A nanobody against Campylobacter nicotinate phosphoribosyltransferase

A phenylalanine, set among the charged side chains of a largely acidic helical surface, is the most distinctive residue of the site considered here on Campylobacter nicotinate phosphoribosyltransferase. The binder is a nanobody, numbered sequentially and not by an antibody scheme. All structures are computed, and every statement about binding is a prediction from a modelled interface, not a measurement.

The target, possibly a single domain of the enzyme, is: MDLYTNKQMILKMLNATLDEMFLAIARGGATNESCRDDRDYLWDIREKFDAADKEGFDFIEASNDLIFLFEKYRAKSINTFLPI

The starting nanobody is: QVQLVETGGGLVQTGGSLRLSCKASGRTSDIYAMGWFRQAPGKERDFVAKIKVVGGSTTYADSVKGRFTISRDNASNMVYLLMNNLKPEDTAVYYCAAGVTPRFNSNSVDAVDYWGQGTQVTVSS

In silico complex, binder last:
Amino acid sequence: MDLYTNKQMILKMLNATLDEMFLAIARGGATNESCRDDRDYLWDIREKFDAADKEGFDFIEASNDLIFLFEKYRAKSINTFLPI
Amino acid sequence: QVQLVETGGGLVQTGGSLRLSCKASGRTSDIYAMGWFRQAPGKERDFVAKIKVVGGSTTYADSVKGRFTISRDNASNMVYLLMNNLKPEDTAVYYCAAGVTPRFNSNSVDAVDYWGQGTQVTVSS
């Protein structure tokens, strides 16, 4: 498996998830408090990902967790009603 | 809010088998993973098994590996625990558990967001 390709995929998924979390907060679908555990988890992935050796990093499990979190915050950002 | 309801507990002889079921209802789209914990008389509530919704990966406590199998039906939000080769030390109240965040990966009772009422499993000698 190409480590560079896996690394780029995880980075894209992580950044997309953070963007959706920020958008959900901005739209009132989430709060800083309600996101705390998930944000701490995303930071933990980031730290492990930045380590020099990725051989012990489970890319499949990380991507599945990022898919879950992305969908969670996408739903929160979309379902917010914005009055005009 | 999620509600969890266990069924399938009972009395079984050593070496026997039992299948526990857990139905999740309510806001089930929030569920990150589901699993089972158990509490033997006089002991702390301990992790047994879990299954993640995305990807379906499973994790087992060392004491049940090779004997217990957790599975999930996505369409019905049912989680099952097939318990084979039961031993008297498996006697406990079994609780269905659900987590809504990846902190559930710690296998700690503190990471559980929702609990079922529990179902008694008694393994006779």

The target's phenylalanine is F68, approached by the binder's Y32 and V54. The binder's K52 and S57 engage target E61, while its P102 and R103 reach target Y41 and D37, respectively. Each mutant is compared with the baseline, the best design so far, which is initially the starting nanobody.

With G55S, the binder is predicted to grip the target far worse. This CDR2 glycine only grazes target N64, and the serine mutant cannot be placed on the target with confidence. The loop may need a backbone shape that glycine adopts most easily.

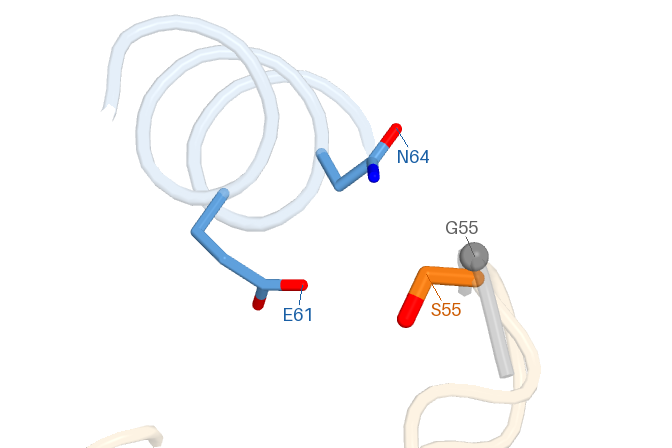
G55S beside target E61 and N64, with the old residue in gray, the new in orange and the target's residues in blue. Only one of the repeated predictions is pictured each time, with dashes for its possible hydrogen bonds; some don't hold up in repeat predictions, and the text doesn't count them.

For V54Q, predicted binding suffers. In CDR2, valine lies against target N64, I67 and F68, whereas glutamine keeps N64 and I67 but leaves F68. A flexible, polar side chain is probably a poorer match for this partly hydrophobic patch.

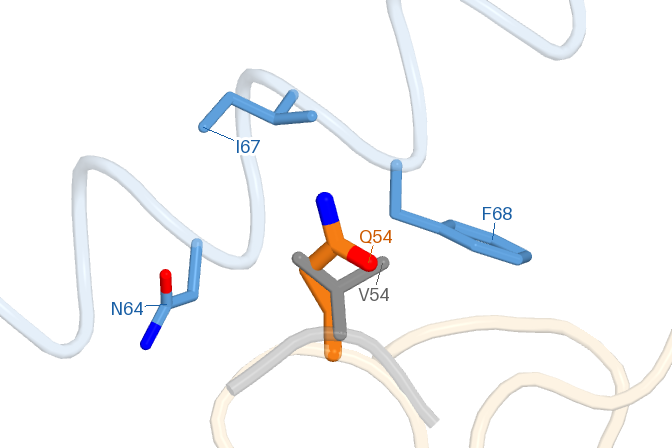
V54Q with target N64, I67 and F68.

Should R103H be made, recognition of the target is expected to deteriorate. The CDR3 arginine rests against target D37 and forms a salt bridge with it. Histidine, shorter and mostly neutral, holds no lasting contact, suggesting that both reach and charge matter.

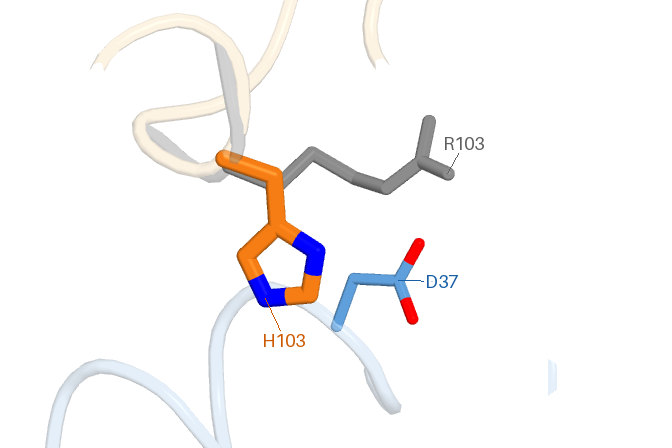
R103H with target D37.

When introduced into this binder, G55W severely impairs predicted binding. The light touch on target N64 gives way to a complex with no reliable arrangement. Since small serine and bulky tryptophan fare alike, the likely cause is the loss of glycine itself.

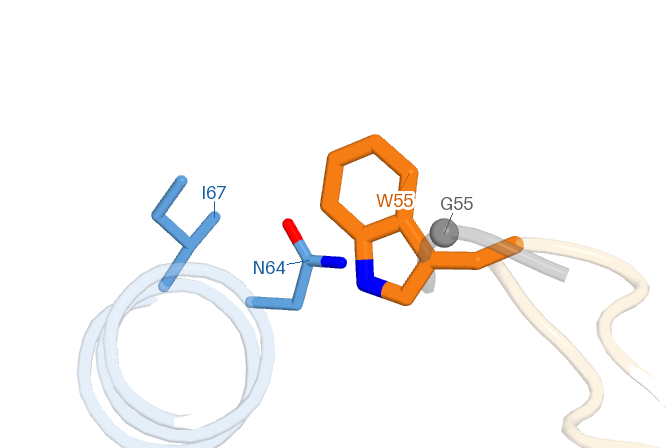
G55W with target N64 and I67.

With S57Y, the modelled grip is weaker. The CDR2 serine hydrogen-bonds to target E61, while tyrosine merely leans on it. A short hydroxyl side chain seems to suit this carboxylate better than a ring does.

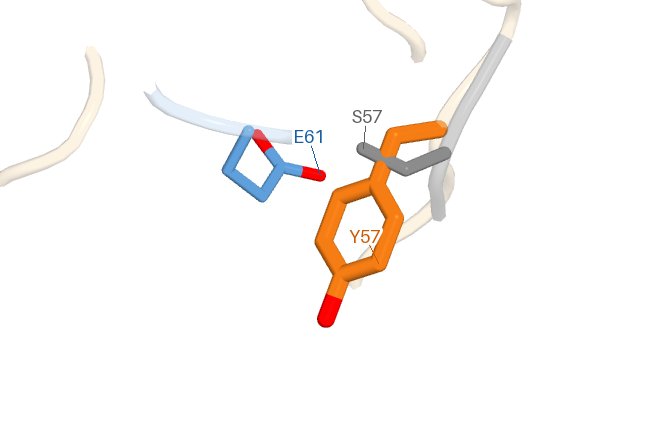
S57Y with target E61.

In the case of K52R, computed binding declines. The CDR2 lysine bridges target E61 and D65, but arginine engages only E61, and the binder's S57 loses its hydrogen bond there. CDR3 gains contacts with target D38, Y41 and D65, evidently without compensating. Lysine's compact charged tip may fit better between the acids.

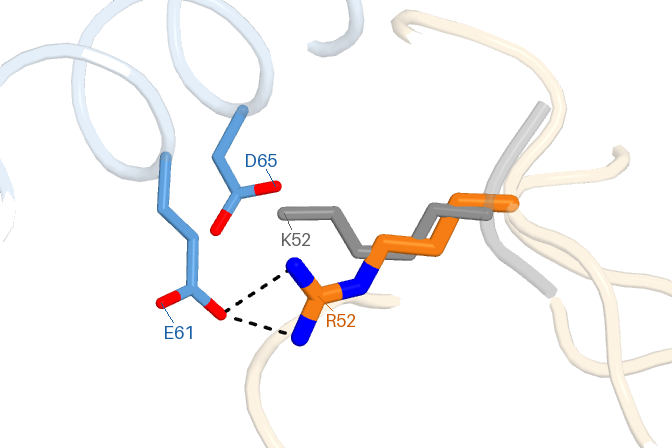
K52R with target E61 and D65.

Should N105S be made, recognition is predicted to improve. The CDR3 asparagine brushes target Y41 and D65, and serine has no persistent contact. Elsewhere, the binder's D30 gains a salt bridge to target K76 and its T101 settles against target D37, although its R27 also nears the like-charged K76. The smaller residue may let the loops seat better. N105S joins the baseline.

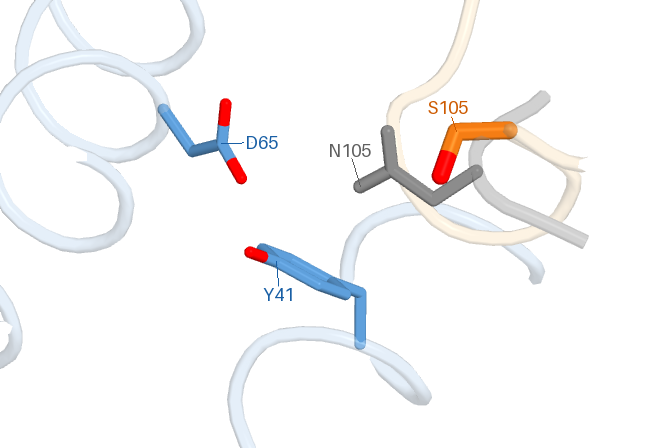
N105S with target Y41 and D65.

Introducing D110G impairs predicted binding. Neither residue at this CDR3 position holds on to the target, yet the binder's R103 loses its salt bridge to target D37. The aspartate may help to organize the loop.

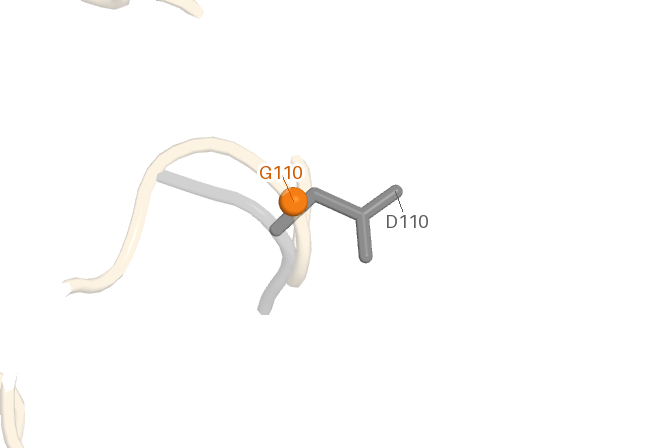
D110G, with no target residue near enough to draw.

With Y32L, the expected grip is much weaker. The CDR1 tyrosine lies against target D65 and F68 and hydrogen-bonds to D65, whereas the leucine mutant finds no dependable docking. Leucine lacks both ring and hydroxyl, so their contributions cannot be separated.

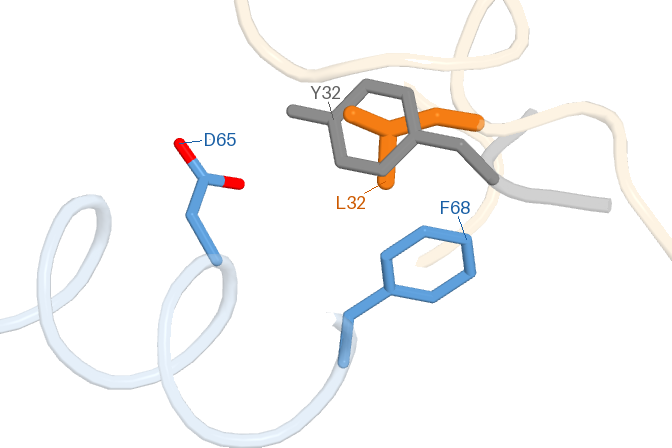
Y32L with target D65 and F68.

For D30W, modelled binding suffers badly. CDR1 trades its salt bridge to target K76 for tryptophan contacts with target K72, A75 and L82. The binder's V54 also leaves target I67, and its T101 touches target D38 without the former hydrogen bond. Added bulk apparently cannot replace these interactions, even though the repulsive approach of binder R27 to K76 disappears.

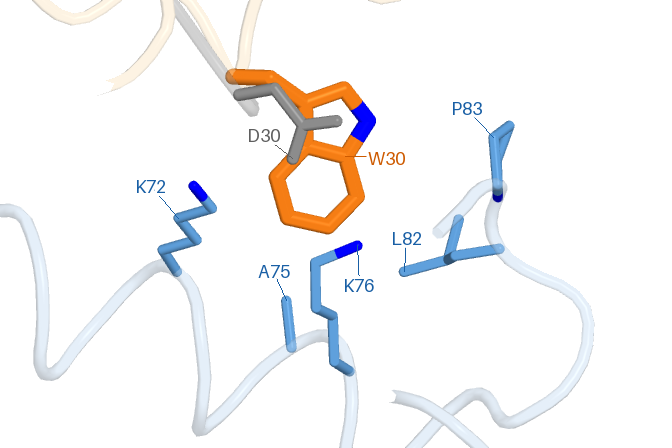
D30W with target K72, A75, K76, L82 and P83.

Should S57G be made, predicted recognition deteriorates. In the present baseline the serine only skims target E61, and glycine gives up even that. Taken with S57Y, this suggests that a small polar side chain serves better than either a large one or none.

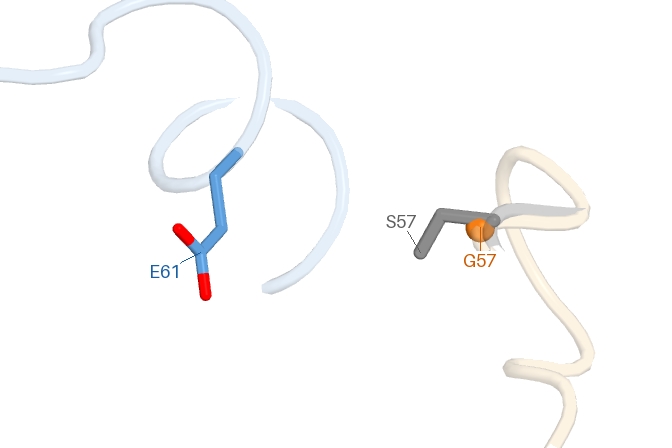
S57G with target E61.

Once introduced, V54I greatly impairs computed binding. Isoleucine keeps valine's contacts with target N64, I67 and F68, but the binder's T101 contact and R103 salt bridge with target D37 are lost, as is the approach of binder R27 to target K76. The extra carbon may shift the whole binder. Both substitutions at position 54 are longer than valine, so size may matter alongside hydrophobicity.

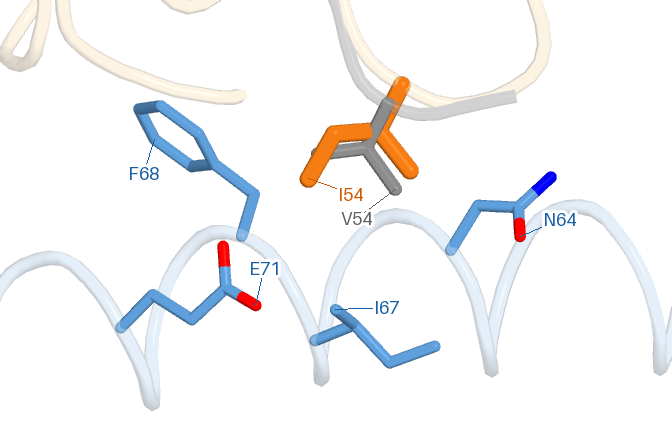
V54I with target N64, I67, F68 and E71.

With T101V, the predicted grip is far poorer. The CDR3 threonine rests on target D37 and hydrogen-bonds to target D38, while valine, similar in shape but lacking the hydroxyl, scarcely reaches either. The binder also loses the D30 salt bridge to target K76, the V100 backbone bond to target K72 and the P102 contact with target D65. The hydroxyl plausibly anchors the loop.

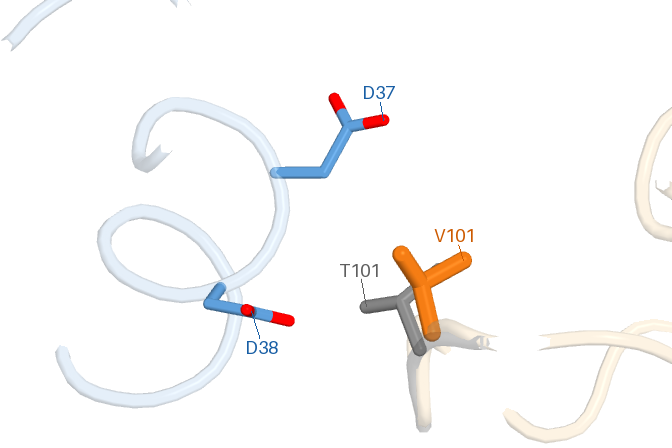
T101V with target D37 and D38.

As for I31V, predicted binding improves. Both residues at this CDR1 position make only glancing contact with target F68, but the binder's R103 gains a salt bridge to target D44. Any benefit therefore seems indirect, perhaps through loop packing. I31V is carried forward alongside N105S.

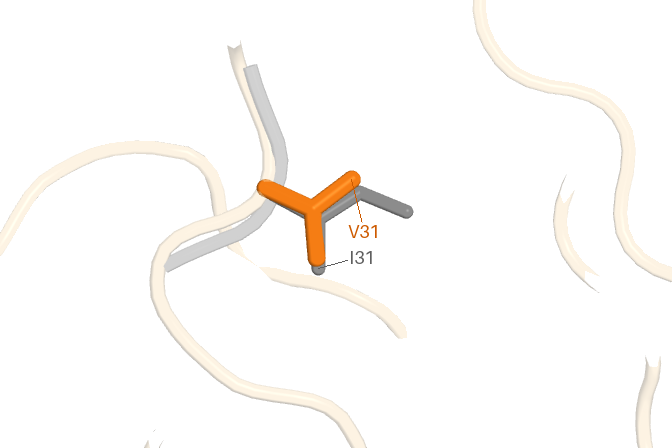
I31V, with no target residue close enough to show.

Should P102F be made, recognition is expected to deteriorate sharply. The CDR3 proline nestles among target Y41, D65, F68 and L69, and with phenylalanine no credible complex emerges. The larger ring probably overfills this space, and the loop also loses proline's rigidity.

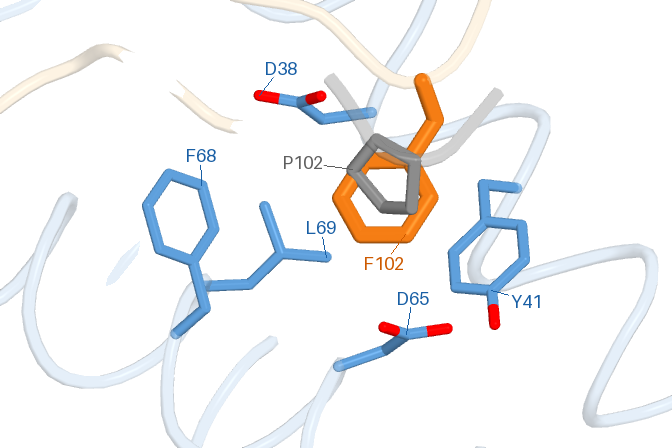
P102F with target D38, Y41, D65, F68 and L69.

When introduced, V31A strongly impairs modelled binding. Alanine, like valine, just brushes target F68, so the contacts do not explain the loss. It may be too small to support CDR1.

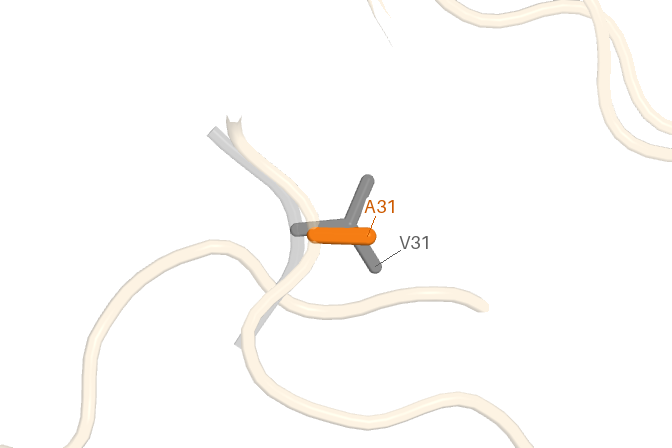
V31A, with no target residue within drawing range.

With V100Y, the binder is computed to grip much less well. The backbone hydrogen bond from this CDR3 position to target K72 survives, while the binder's R103 loses its salt bridge to target D44. The large ring may be hard to accommodate.

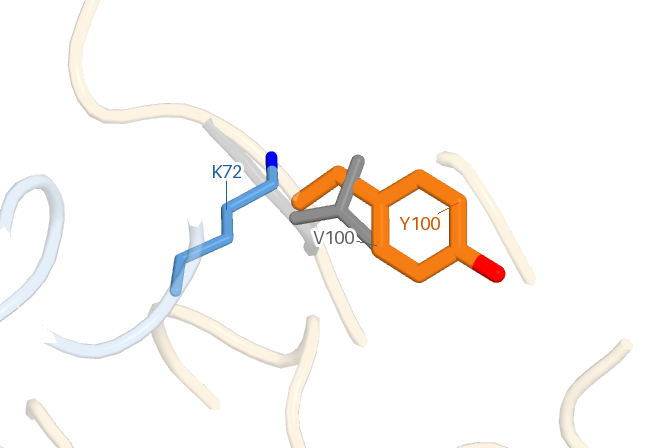
V100Y with target K72.

For V100T, predicted binding is essentially unaffected, and the baseline retains valine. The backbone bond to target K72 again persists and the bridge from binder R103 to target D44 again disappears. That loss alone therefore cannot explain V100Y, and a small, branched shape seems the likelier requirement.

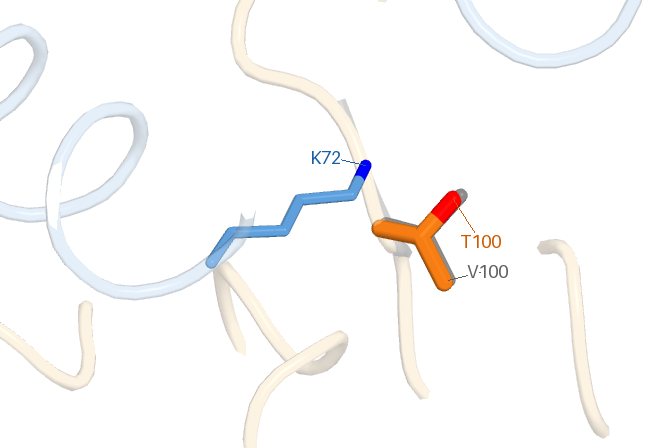
V100T with target K72.

Should V31T be made, modelled recognition worsens. The marginal contact with target F68 is unchanged and offers no explanation. Comparison with isoleucine and alanine suggests that position 31 prefers both valine's size and its nonpolar character.

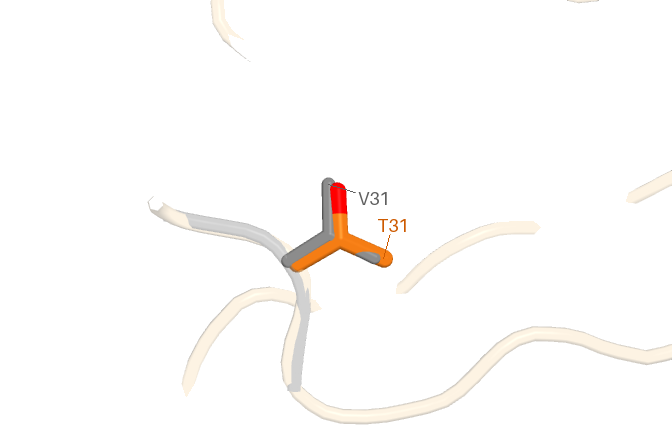
V31T, with no target residue near enough to appear.

The best design overall is I31V+N105S, predicted to bind far better than the starting nanobody, although its modelled interface is only moderately confident.

Its sequence is: QVQLVETGGGLVQTGGSLRLSCKASGRTSDVYAMGWFRQAPGKERDFVAKIKVVGGSTTYADSVKGRFTISRDNASNMVYLLMNNLKPEDTAVYYCAAGVTPRFSSNSVDAVDYWGQGTQVTVSS

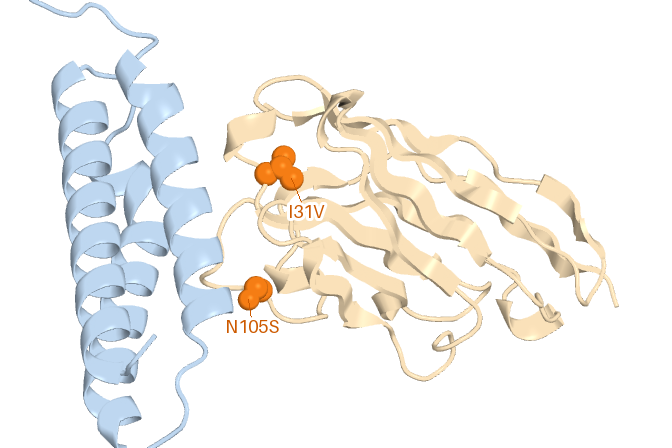
The final complex, with the target pale blue, the binder pale orange and the I31V and N105S side chains as orange spheres.

The predictions favor a binder that covers target F68 closely and meets the surrounding charges with well-fitted partners. Around F68, this means tyrosine at binder position 32, also hydrogen-bonding to target D65, valine at 54 and proline at 102. The target's acids are best served by lysine at 52 for E61 and D65, a small hydroxyl side chain at 57 near E61, threonine at 101 for D38, and arginine at 103 for D37, D40 and D44. On the basic side, binder D30 pairs with target K76, and the backbone at position 100, carrying valine or threonine, bonds to target K72.

Residues with little direct contact also matter in the models, which prefer valine at 31, glycine at 55, serine at 105 and aspartate at 110. The predictions disfavor added bulk at binder positions 30, 54, 55, 57, 100 and 102, and the removal of charges or hydroxyls that face the target. Even conservative substitutions such as K52R and V54I carry a predicted cost, whereas both gains come from slightly shortening a side chain that only grazes the target.